The target is a HicB-like antitoxin domain protein from an Acidobacteriota bacterium; HicB antitoxins neutralise HicA toxins. The binder is a nanobody, which reaches its target mainly through three loops, CDR1, CDR2 and CDR3.

Target sequence: MPKAKKTYSYQINVVPEKEGGYTVLVPSLPGCISYGASVEEAAANAREAIELHLENLAAHKEPIPDGNDSVCIFTTLVQVTPSHV

The site combines a helix (N45 to H60), a strand (C32 to Y35) with the P30-G31 loop leading into it, and a nearby patch around E17, E19 and G20. It therefore offers greasy helix residues such as A49 and L52, exposed strand backbone, and acidic side chains.

Starting binder: QVQLQESGGGLVQAGGSLRLSCAASGNSFRFQVVGWYRQAPGKERELVASINPDGSTNYADSVKGRFTISRDNAKNTVYLQMNSLKPEDTAVYYCAAGKHYFSLFGGLGEEQVSYWGQGTQVTVSS

Predicted starting complex, target first:
């Protein structure tokens, strides 16, 4: 049984689909995949799926992965002004 | 707007075959759990078959060996091939797409369905 007030953080990867909609992958929970018609819907479904996944892990007495237990990924934007455009 | 459109239902004699199709617009089946539910008059809606993103399938015991679910990602379409039909297969068939897939704990329970089609009638006469 998890202690009250523990908060977990998990990176999600939101992948646009060619036919519309979004797939959400959770790198530290590779068996947990979500979907949504919009980014907002997909993210909301991912939160629900992560909670259900953690509850199932706890119910089966499996360890709960720490979302920050491996490689840090930093993503940023770089603005450019090409000389010849 | 997500829309699931079933087709291929109709009237068929016992022992016959039908193929149902479910095409999606505004949504991609590629990584979703997709399935078929059916509801006969006076009965609860029941899962008939589902197909997972990895291609694995699940079937109700009453249809195993007779029905085959498949996915064509290029057409964004899921099919239910129904062979050796019986009068007991008479029902409205609904396409269903889930909002989650759990490879370790998965299934397509009714509570996991985000999108339903409008249904297509299948009637199997004696």
């Amino acid at each position: 049984m998890p202690k009250a007030k523990k908060t977990y953080s998990y990176q999600i990867n939101v992948v646009p689909e060619k036919e519309g909609g979004y797939t959400v992958l959770v790198p530290s929970l590779p068996g947990c995949i979500s979907y949504g018609a919009s980014v907002e819907e997909a993210a909301a479904n991912a939160r629900e799926a992560i909670e259900l996944h953690l509850e199932n892990l706890a119910a089966h007495k499996e360890p709960i992965p720490d979302g920050n237990d491996s490689v840090c990924i930093f993503t940023t934007l770089v603005q450019v002004t090409p000389s010849h455009v | 707007q997500v829309q699931l459109q079933e087709s291929g239902g109709g009237l068929v004699q016992a022992g016959g075959s039908l193929r149902l199709s479910c095409a999606a617009s505004g949504n991609s089946f590629r990584f979703q759990v997709v399935g078929w539910y059916r509801q006969a008059p006076g009965k609860e809606r029941e899962l008939v078959a589902s197909i997972n993103p990895d291609g694995s399938t699940n079937y109700a015991d009453s249809v195993k060996g007779r029905f085959t679910i498949s996915r064509d990602n290029a057409k964004n379409t899921v099919y239910l091939q129904m062979n050796s039909l019986k009068p007991e297969d008479t029902a409205v068939y609904y396409c269903a797409a889930g909002k989650h897939y759990f490879s370790l704990f998965g299934g397509l329970g009714e509570e996991q369905v985000s999108y339903w089609g409008q249904g297509t009638q299948v009637t199997v006469s004696s």

Numbering runs sequentially along each chain. Structures and outcomes here are all computed, not measured: each effect comes from comparing how a prediction model scores the interfaces. The starting binder has no reliable placement on the target. Each round tests changes on the incumbent, the best design up to that point.

Problem: Round one makes F31Y and Q32M in CDR1, with F102K and S103A in CDR3. Would the binder bind better or worse after these changes?

Solution: Worse, apparently; the prediction drops and the starting design stays the incumbent. Neither version is placed reliably, so no contacts can be compared. One inference is that K102 puts a charge where a greasy ring was, which suits an apolar surface poorly. The four changes can't be separated.

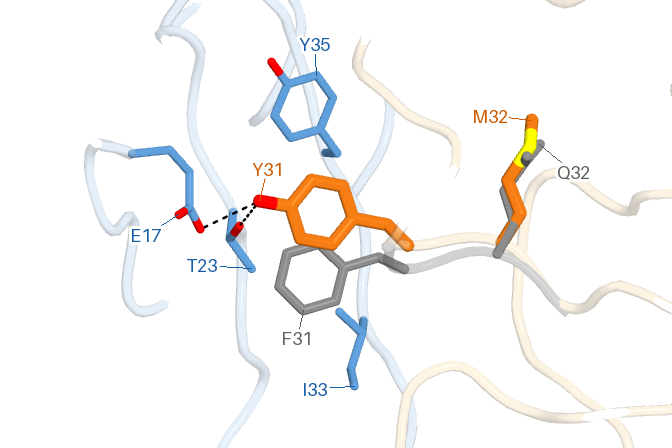
Close-up of F31Y and Q32M, with the old binder laid onto the new pose, near target residues E17, T23, I33 and Y35; old side chains are gray, new ones orange and target residues blue. In every panel, a dashed line is a polar contact in that particular model; only those that persist from model to model count as bonds in the text.

Problem: Round two pairs Q32D in CDR1 with Y101F in CDR3. Would you expect the pair to help this binder engage the target?

Solution: No, it is predicted to hinder engagement, and the incumbent stays. There is again no dependable pose on either side. Q32D adds a negative charge and Y101F removes only a hydroxyl. With acidic residues on the target, the new charge may be unwelcome, but that is a guess.

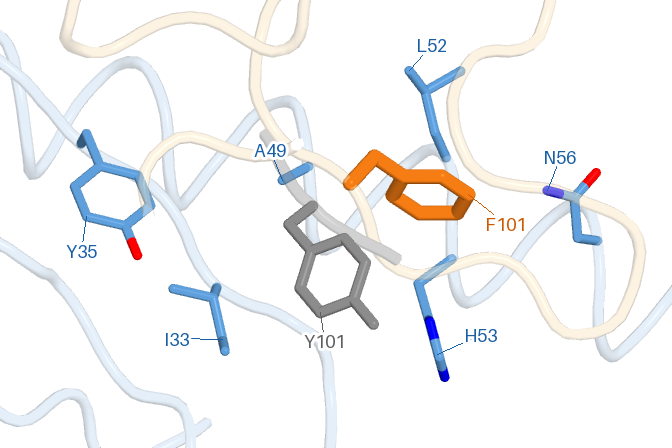
Close-up of Y101F near target residues I33, Y35, A49, L52, H53 and N56.

Problem: Round three changes R30S in CDR1 and G98T at the start of CDR3. Does this strengthen how the binder holds onto the target?

Solution: No, predicted binding gets weaker, and the incumbent is kept. The models give no trustworthy contacts. R30S does remove a positive charge, a plausible loss against a target with E17 and E19 exposed. G98T also swaps the most flexible residue for a bulkier one, so the blame stays shared.

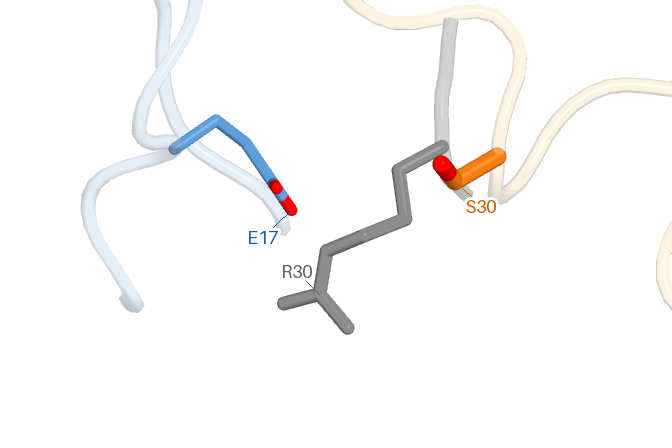
Close-up of R30S near target residue E17.

Problem: Round four offers Q32K in CDR1 and Y101I in CDR3. I'm tempted to drop the pair from the panel. Would that mean missing a better binder?

Solution: No, drop it; binding is predicted to decline, and the starting design remains the incumbent. Contacts can't explain this, as neither pose is dependable. Position 32 has now taken a greasy, an acidic and a basic residue, always in losing company. Y101I gives up an aromatic ring, which may matter.

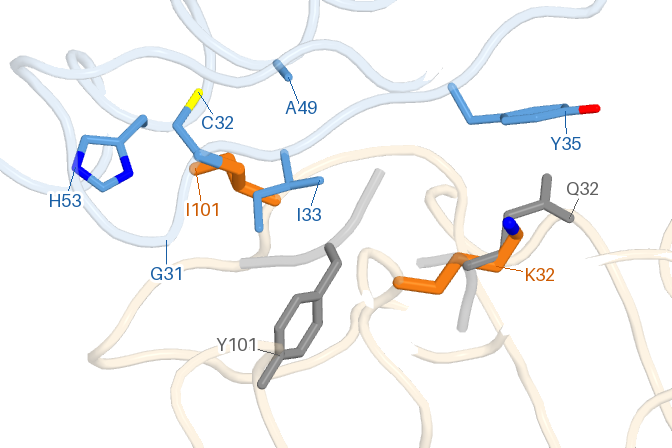
Close-up of Y101I and Q32K near target residues G31, C32, I33, Y35, A49 and H53.

Problem: Round five makes V34Y in CDR1 and H100F in CDR3. Do these changes leave binding unchanged?

Solution: No, predicted binding goes up, and this design becomes the incumbent. The binder now has readable contacts. F100 lies against target S34, E48, A49 and L52, while Y34 has no lasting contact with the target. A likely reason is that phenylalanine, apolar where histidine is polar, suits A49 and L52. Y34 may still contribute indirectly.

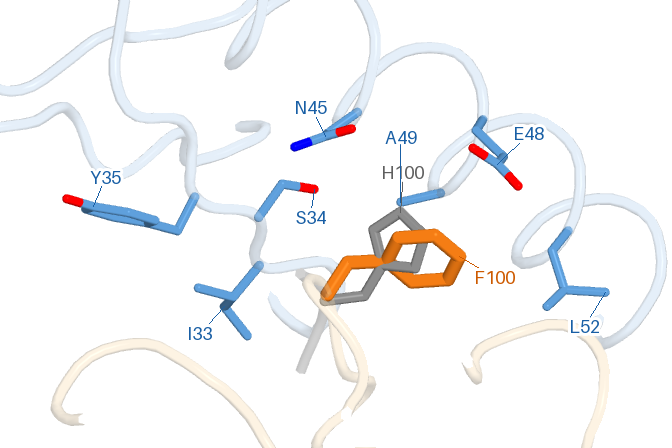
Close-up of H100F near target residues I33, S34, Y35, N45, E48, A49 and L52.

Problem: Round six tries V33P in CDR1 and F102L in CDR3. Tell me plainly whether they help or harm the binder's binding.

Solution: They harm it, by prediction, and the incumbent stands. There, F102 rests against target C32, A49, L52 and H53, while V33 makes no lasting contact. With the changes, the placement is no longer reliable. Leucine is still greasy, so lost apolar character is not an obvious culprit, and the contacts leave the cause open.

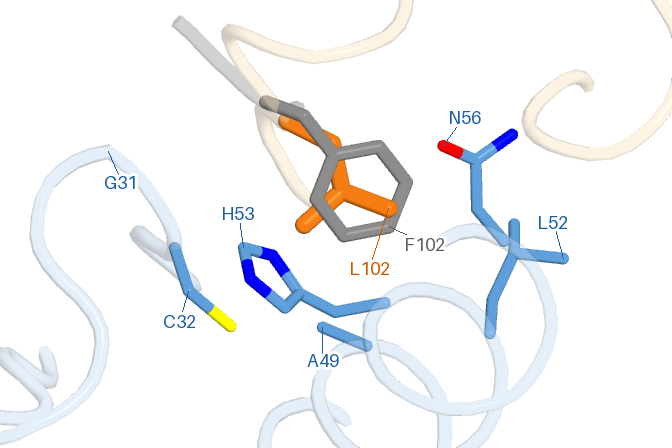
Close-up of F102L near target residues G31, C32, A49, L52, H53 and N56.

Problem: Round seven makes F31G in CDR1, and Y101R, F102S and Q112Y in CDR3. Would the binder bind better or worse?

Solution: Much worse, according to the prediction, so nothing is carried forward. In the incumbent, F31 covers target E17 and Y35, F102 sits on the helix, and Y101 lies on target I33 and shares a backbone-to-backbone hydrogen bond with it. Q112 only grazes L52. The new version loses its dependable pose. Two large greasy side chains shrink to almost nothing, which probably strips away much apolar contact.

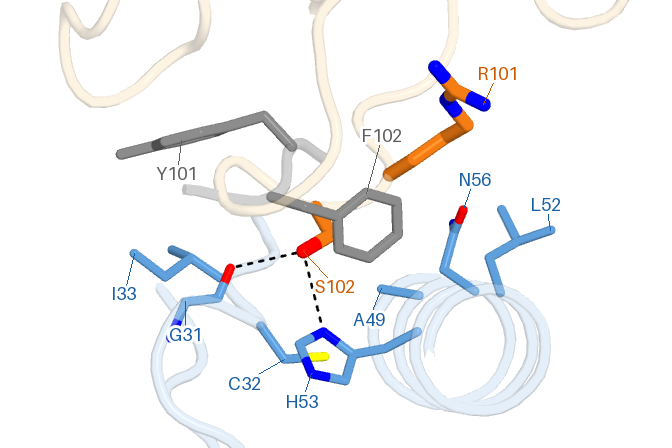
Close-up of F102S and Y101R near target residues G31, C32, I33, A49, L52, H53 and N56.

Problem: Round eight changes two CDR3 phenylalanines, F100W and F105L. Would you expect this to help the binder engage the target?

Solution: No, it is predicted to hinder engagement badly, and the incumbent stays. F100 touches S34, E48, A49 and L52, and F105 covers target H53, N56, L57 and H60. Neither contact set survives in a reliable pose. Both replacements are greasy, so size and shape may be the issue: tryptophan is larger than phenylalanine, and leucine is smaller and lacks a ring.

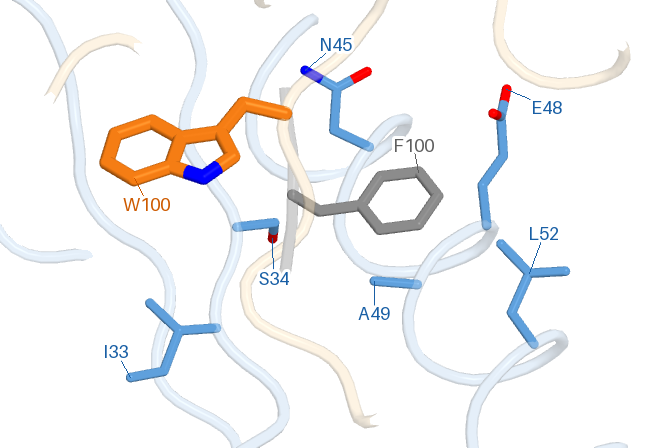
Close-up of F100W near target residues I33, S34, N45, E48, A49 and L52.

Problem: Round nine makes S28W and F31M in CDR1, with K99Q and F100Y in CDR3. Do they strengthen how the binder holds onto the target?

Solution: No, predicted binding gets far weaker, and the incumbent is unchanged. S28 and F31 both lie on target Y35, with F31 also on E17. K99 sits by N45 and makes a backbone-to-backbone hydrogen bond with Y35. F100 keeps its place on the helix. None of this is readable afterwards. K99Q removes a positive charge near an acidic target surface, one possible cost among four changes.

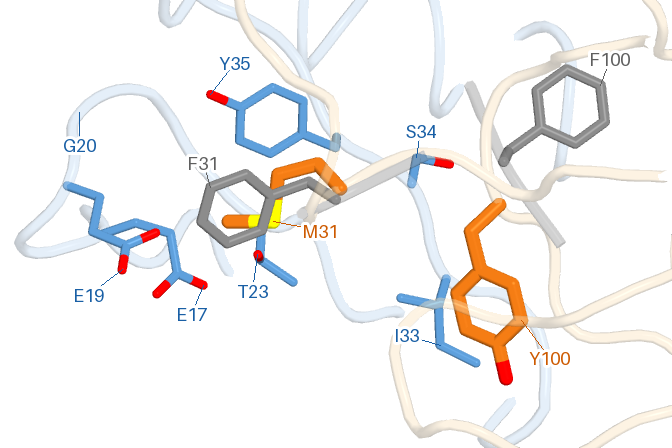
Close-up of F100Y and F31M, with the variant laid onto the earlier design's pose, near target residues E17, E19, G20, T23, I33, S34 and Y35.

Problem: Round ten puts three neighbouring changes in CDR3: F102L, S103A and L104D. I'm tempted to drop them from the panel. Would that mean missing a better binder?

Solution: No, drop them; binding is predicted to fall sharply, and the incumbent holds. F102 covers C32, A49, L52 and H53, S103 makes a backbone-to-backbone hydrogen bond with target G31, and L104 has only light contact with G31 and H53. The new pose is unreliable. Alanine still has the backbone needed for the S103 bond, so the contacts don't say which change does the damage.

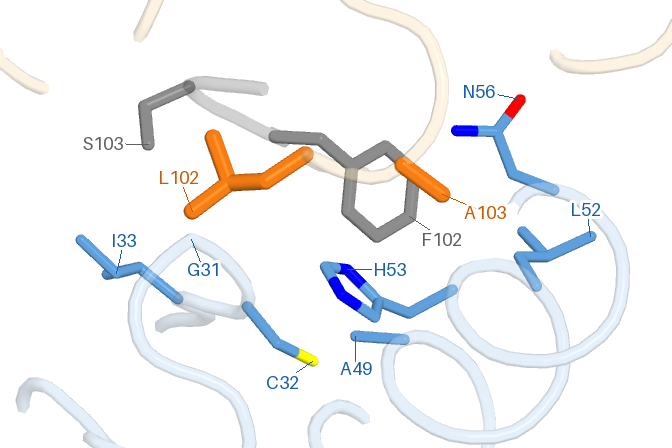
Close-up of F102L and S103A near target residues G31, C32, I33, A49, L52, H53 and N56.

Problem: Round eleven combines P53G in CDR2 with F100Y, F102S and S103A in CDR3. Do these leave binding unchanged?

Solution: No, predicted binding goes down, and the incumbent stays. P53 has no lasting contact to lose, but F100 and F102 both cover the greasy part of the target helix, and the model no longer places them dependably. F102S is the plainest suspect, since serine is small and polar, though the other changes may share the loss.

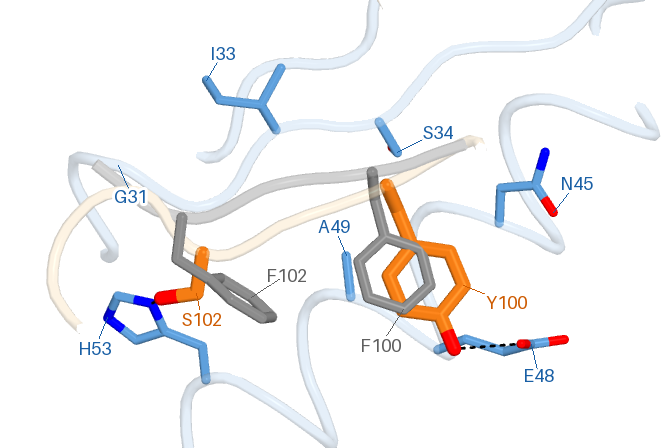
Close-up of F100Y and F102S near target residues G31, I33, S34, N45, E48, A49 and H53.

Problem: Round twelve makes V33P in CDR1, N52I in CDR2, and F102L and L104D in CDR3. Tell me plainly whether they help or harm binding.

Solution: They help, and by a large predicted margin; this design becomes the incumbent. L102 keeps all four of the old contacts, with C32, A49, L52 and H53. D104 still lightly touches H53, and the unchanged Q112 now rests on L52. P33 and I52 have no lasting target contact. So leucine can do phenylalanine's job at 102 in this setting. V33P with F102L lost in round six, which suggests that N52I, L104D or both matter here, but the contacts don't show how.

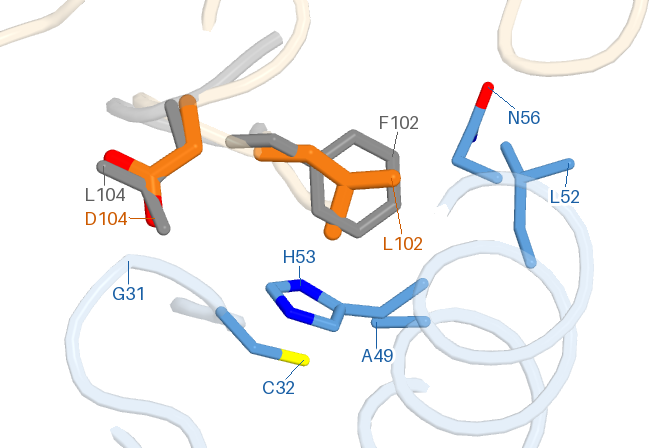
Close-up of F102L and L104D near target residues G31, C32, A49, L52, H53 and N56.

Problem: Round thirteen tries F31N in CDR1, P53G in CDR2, and F100Y and D104L in CDR3. Would the binder bind better or worse?

Solution: Much worse, the model predicts, so the incumbent stays. Yet there are gains: Y100 keeps its old contacts and adds N45 and a hydrogen bond to target E48, while L104 now covers H53, N56 and L57. Against that, the pose shifts, N31 loses E17, S28 loses Y35, Y101 no longer lies on I33, and L102 leaves H53. Asparagine is smaller and more polar than phenylalanine, which may cost apolar contact. More contacts at one spot evidently need not mean a better prediction.

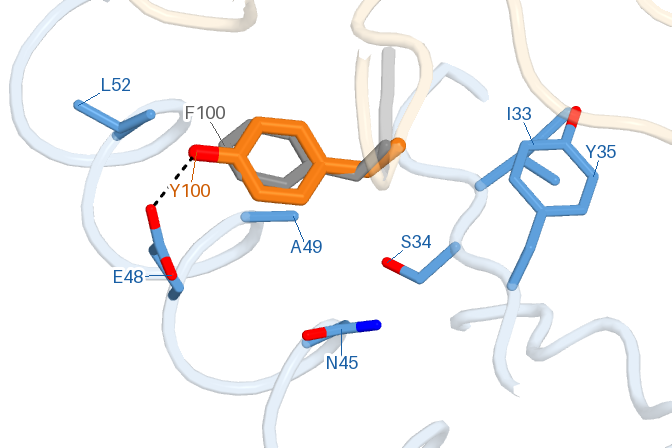
Close-up of F100Y near target residues I33, S34, Y35, N45, E48, A49 and L52.

Problem: Round fourteen makes S56T and N58E in CDR2 and Q112A in CDR3. Would you expect them to help the binder engage the target?

Solution: Yes, they are predicted to help, and the design becomes the incumbent. Oddly, none of the three new residues has a lasting target contact, and A112 gives up the one Q112 had with L52. Elsewhere, P33 and P53 now rest on target Y35, while S28 leaves Y35 and Y101 leaves I33's side. The contacts don't clearly explain the gain.

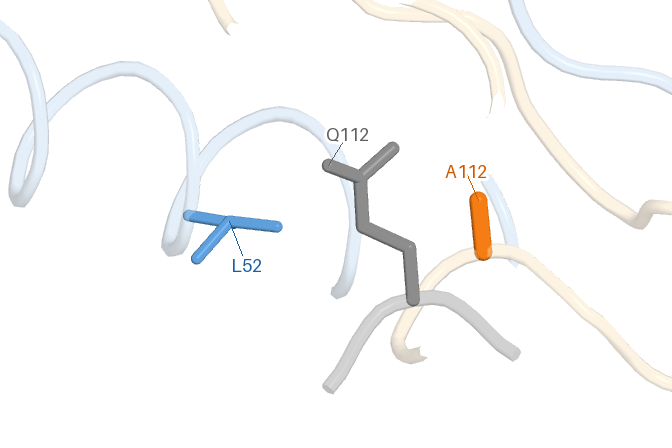
Close-up of Q112A near target residue L52.

Problem: Round fifteen changes F31L in CDR1, with Y101L and L102S in CDR3. Does this strengthen how the binder holds onto the target?

Solution: No, predicted binding gets far weaker, and the incumbent is kept. F31 now covers E17 and G20, Y101 holds I33 through a backbone-to-backbone hydrogen bond, and L102 sits on C32, A49, L52 and H53. The variant has no dependable pose. Serine at 102 is again small and polar, a likely poor match for A49 and L52, though the other two changes may contribute.

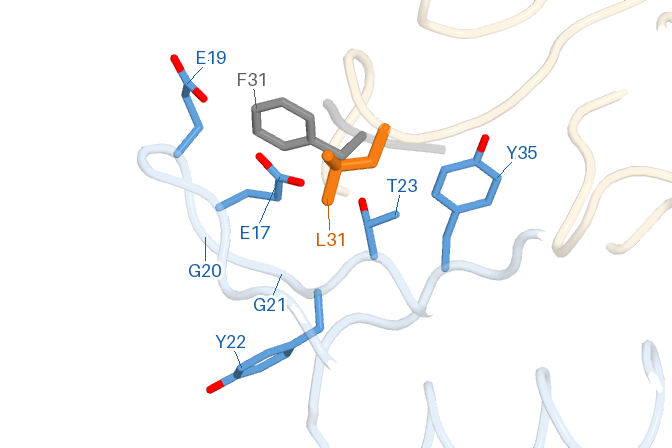
Close-up of F31L near target residues E17, E19, G20, G21, Y22, T23 and Y35.

Problem: Round sixteen places two glycines in CDR1, R30G and P33G. I'm tempted to drop them from the panel. Would that mean missing a better binder?

Solution: No, drop them; binding is predicted to fall steeply, and the incumbent stays. R30 forms a salt bridge with target E19, and G30 makes no lasting contact at all. P33 rests on Y35, where G33 manages only a light touch. Glycine has no side chain to carry charge or cover a ring, which probably accounts for much of the loss.

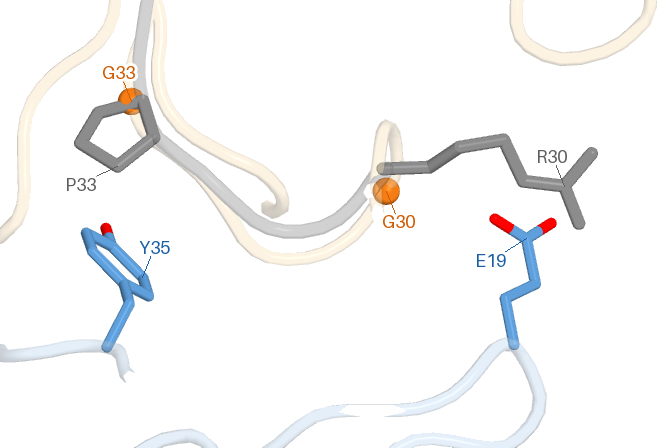
Close-up of R30G and P33G near target residues E19 and Y35.

Problem: Round seventeen introduces two charges, F31K in CDR1 and L102E in CDR3. Do they leave binding unchanged?

Solution: No, predicted binding goes down, and by a lot, so the incumbent stays. K31 gains a salt bridge with target E17 but loses G20. E102 keeps H53, now with a hydrogen bond, but loses C32, A49 and L52, and binder E111 loses L52 too. A charged side chain is probably a poor substitute for leucine against those apolar residues, and the new salt bridge doesn't make up for the total loss.

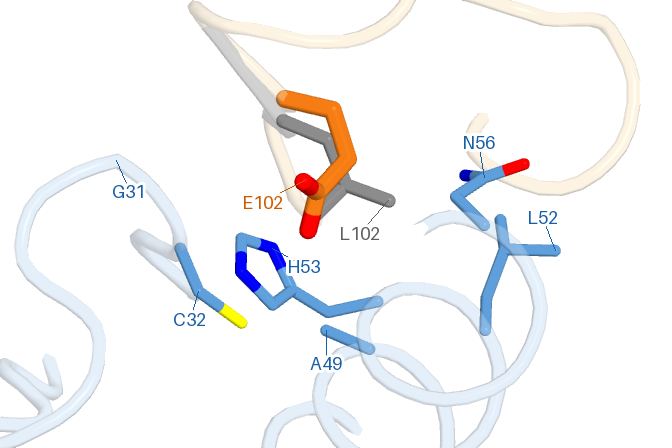
Close-up of L102E near target residues G31, C32, A49, L52, H53 and N56.

The best design overall is the one from round fourteen. It carries V33P, V34Y, N52I, S56T, N58E, H100F, F102L, L104D and Q112A, and is predicted to be far better than the start, with a confident interface.

Final binder: QVQLQESGGGLVQAGGSLRLSCAASGNSFRFQPYGWYRQAPGKERELVASIIPDGTTEYADSVKGRFTISRDNAKNTVYLQMNSLKPEDTAVYYCAAGKFYLSDFGGLGEEAVSYWGQGTQVTVSS

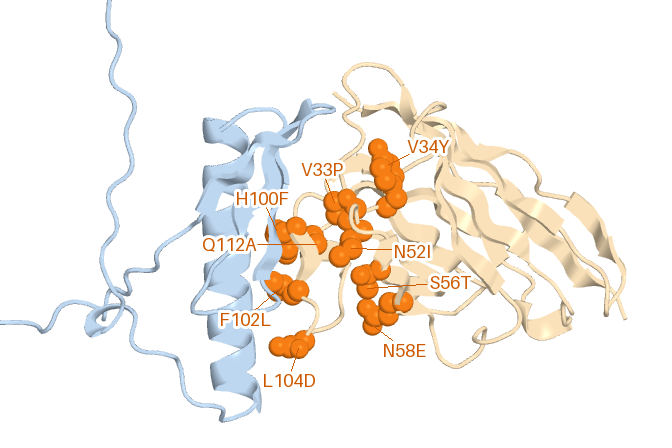
The whole final complex, with the target pale blue, the binder pale orange, and the side chains that differ from the start as orange spheres.

What does this target want from a binder? The predictions favor a greasy CDR3 on the helix. Position 100 favors phenylalanine; tyrosine and tryptophan appear only in losing sets, even when tyrosine keeps its contacts. Position 102 needs a sizeable apolar side chain: leucine works in the right company, while lysine, serine and glutamate all sit in losing sets. F105 covers H53 to H60, and its one replacement, leucine, loses alongside F100W.

Around these, Y101, S103 and K99 hold the target's G31, I33 and Y35 backbone to backbone, and K99 also forms a salt bridge with E48. Every replacement tried at these three positions loses, but never alone. In CDR1, keep a positive charge at 30 for E19, a phenylalanine at 31 and a proline at 33. Position 104 depends on context: aspartate appears in both a losing and a winning set.

What to avoid is small, polar or charged side chains facing A49 and L52, glycine at 30 and 33, and trading apolar cover for a single new hydrogen bond or salt bridge. Since most changes came in groups, these are leanings to test one at a time.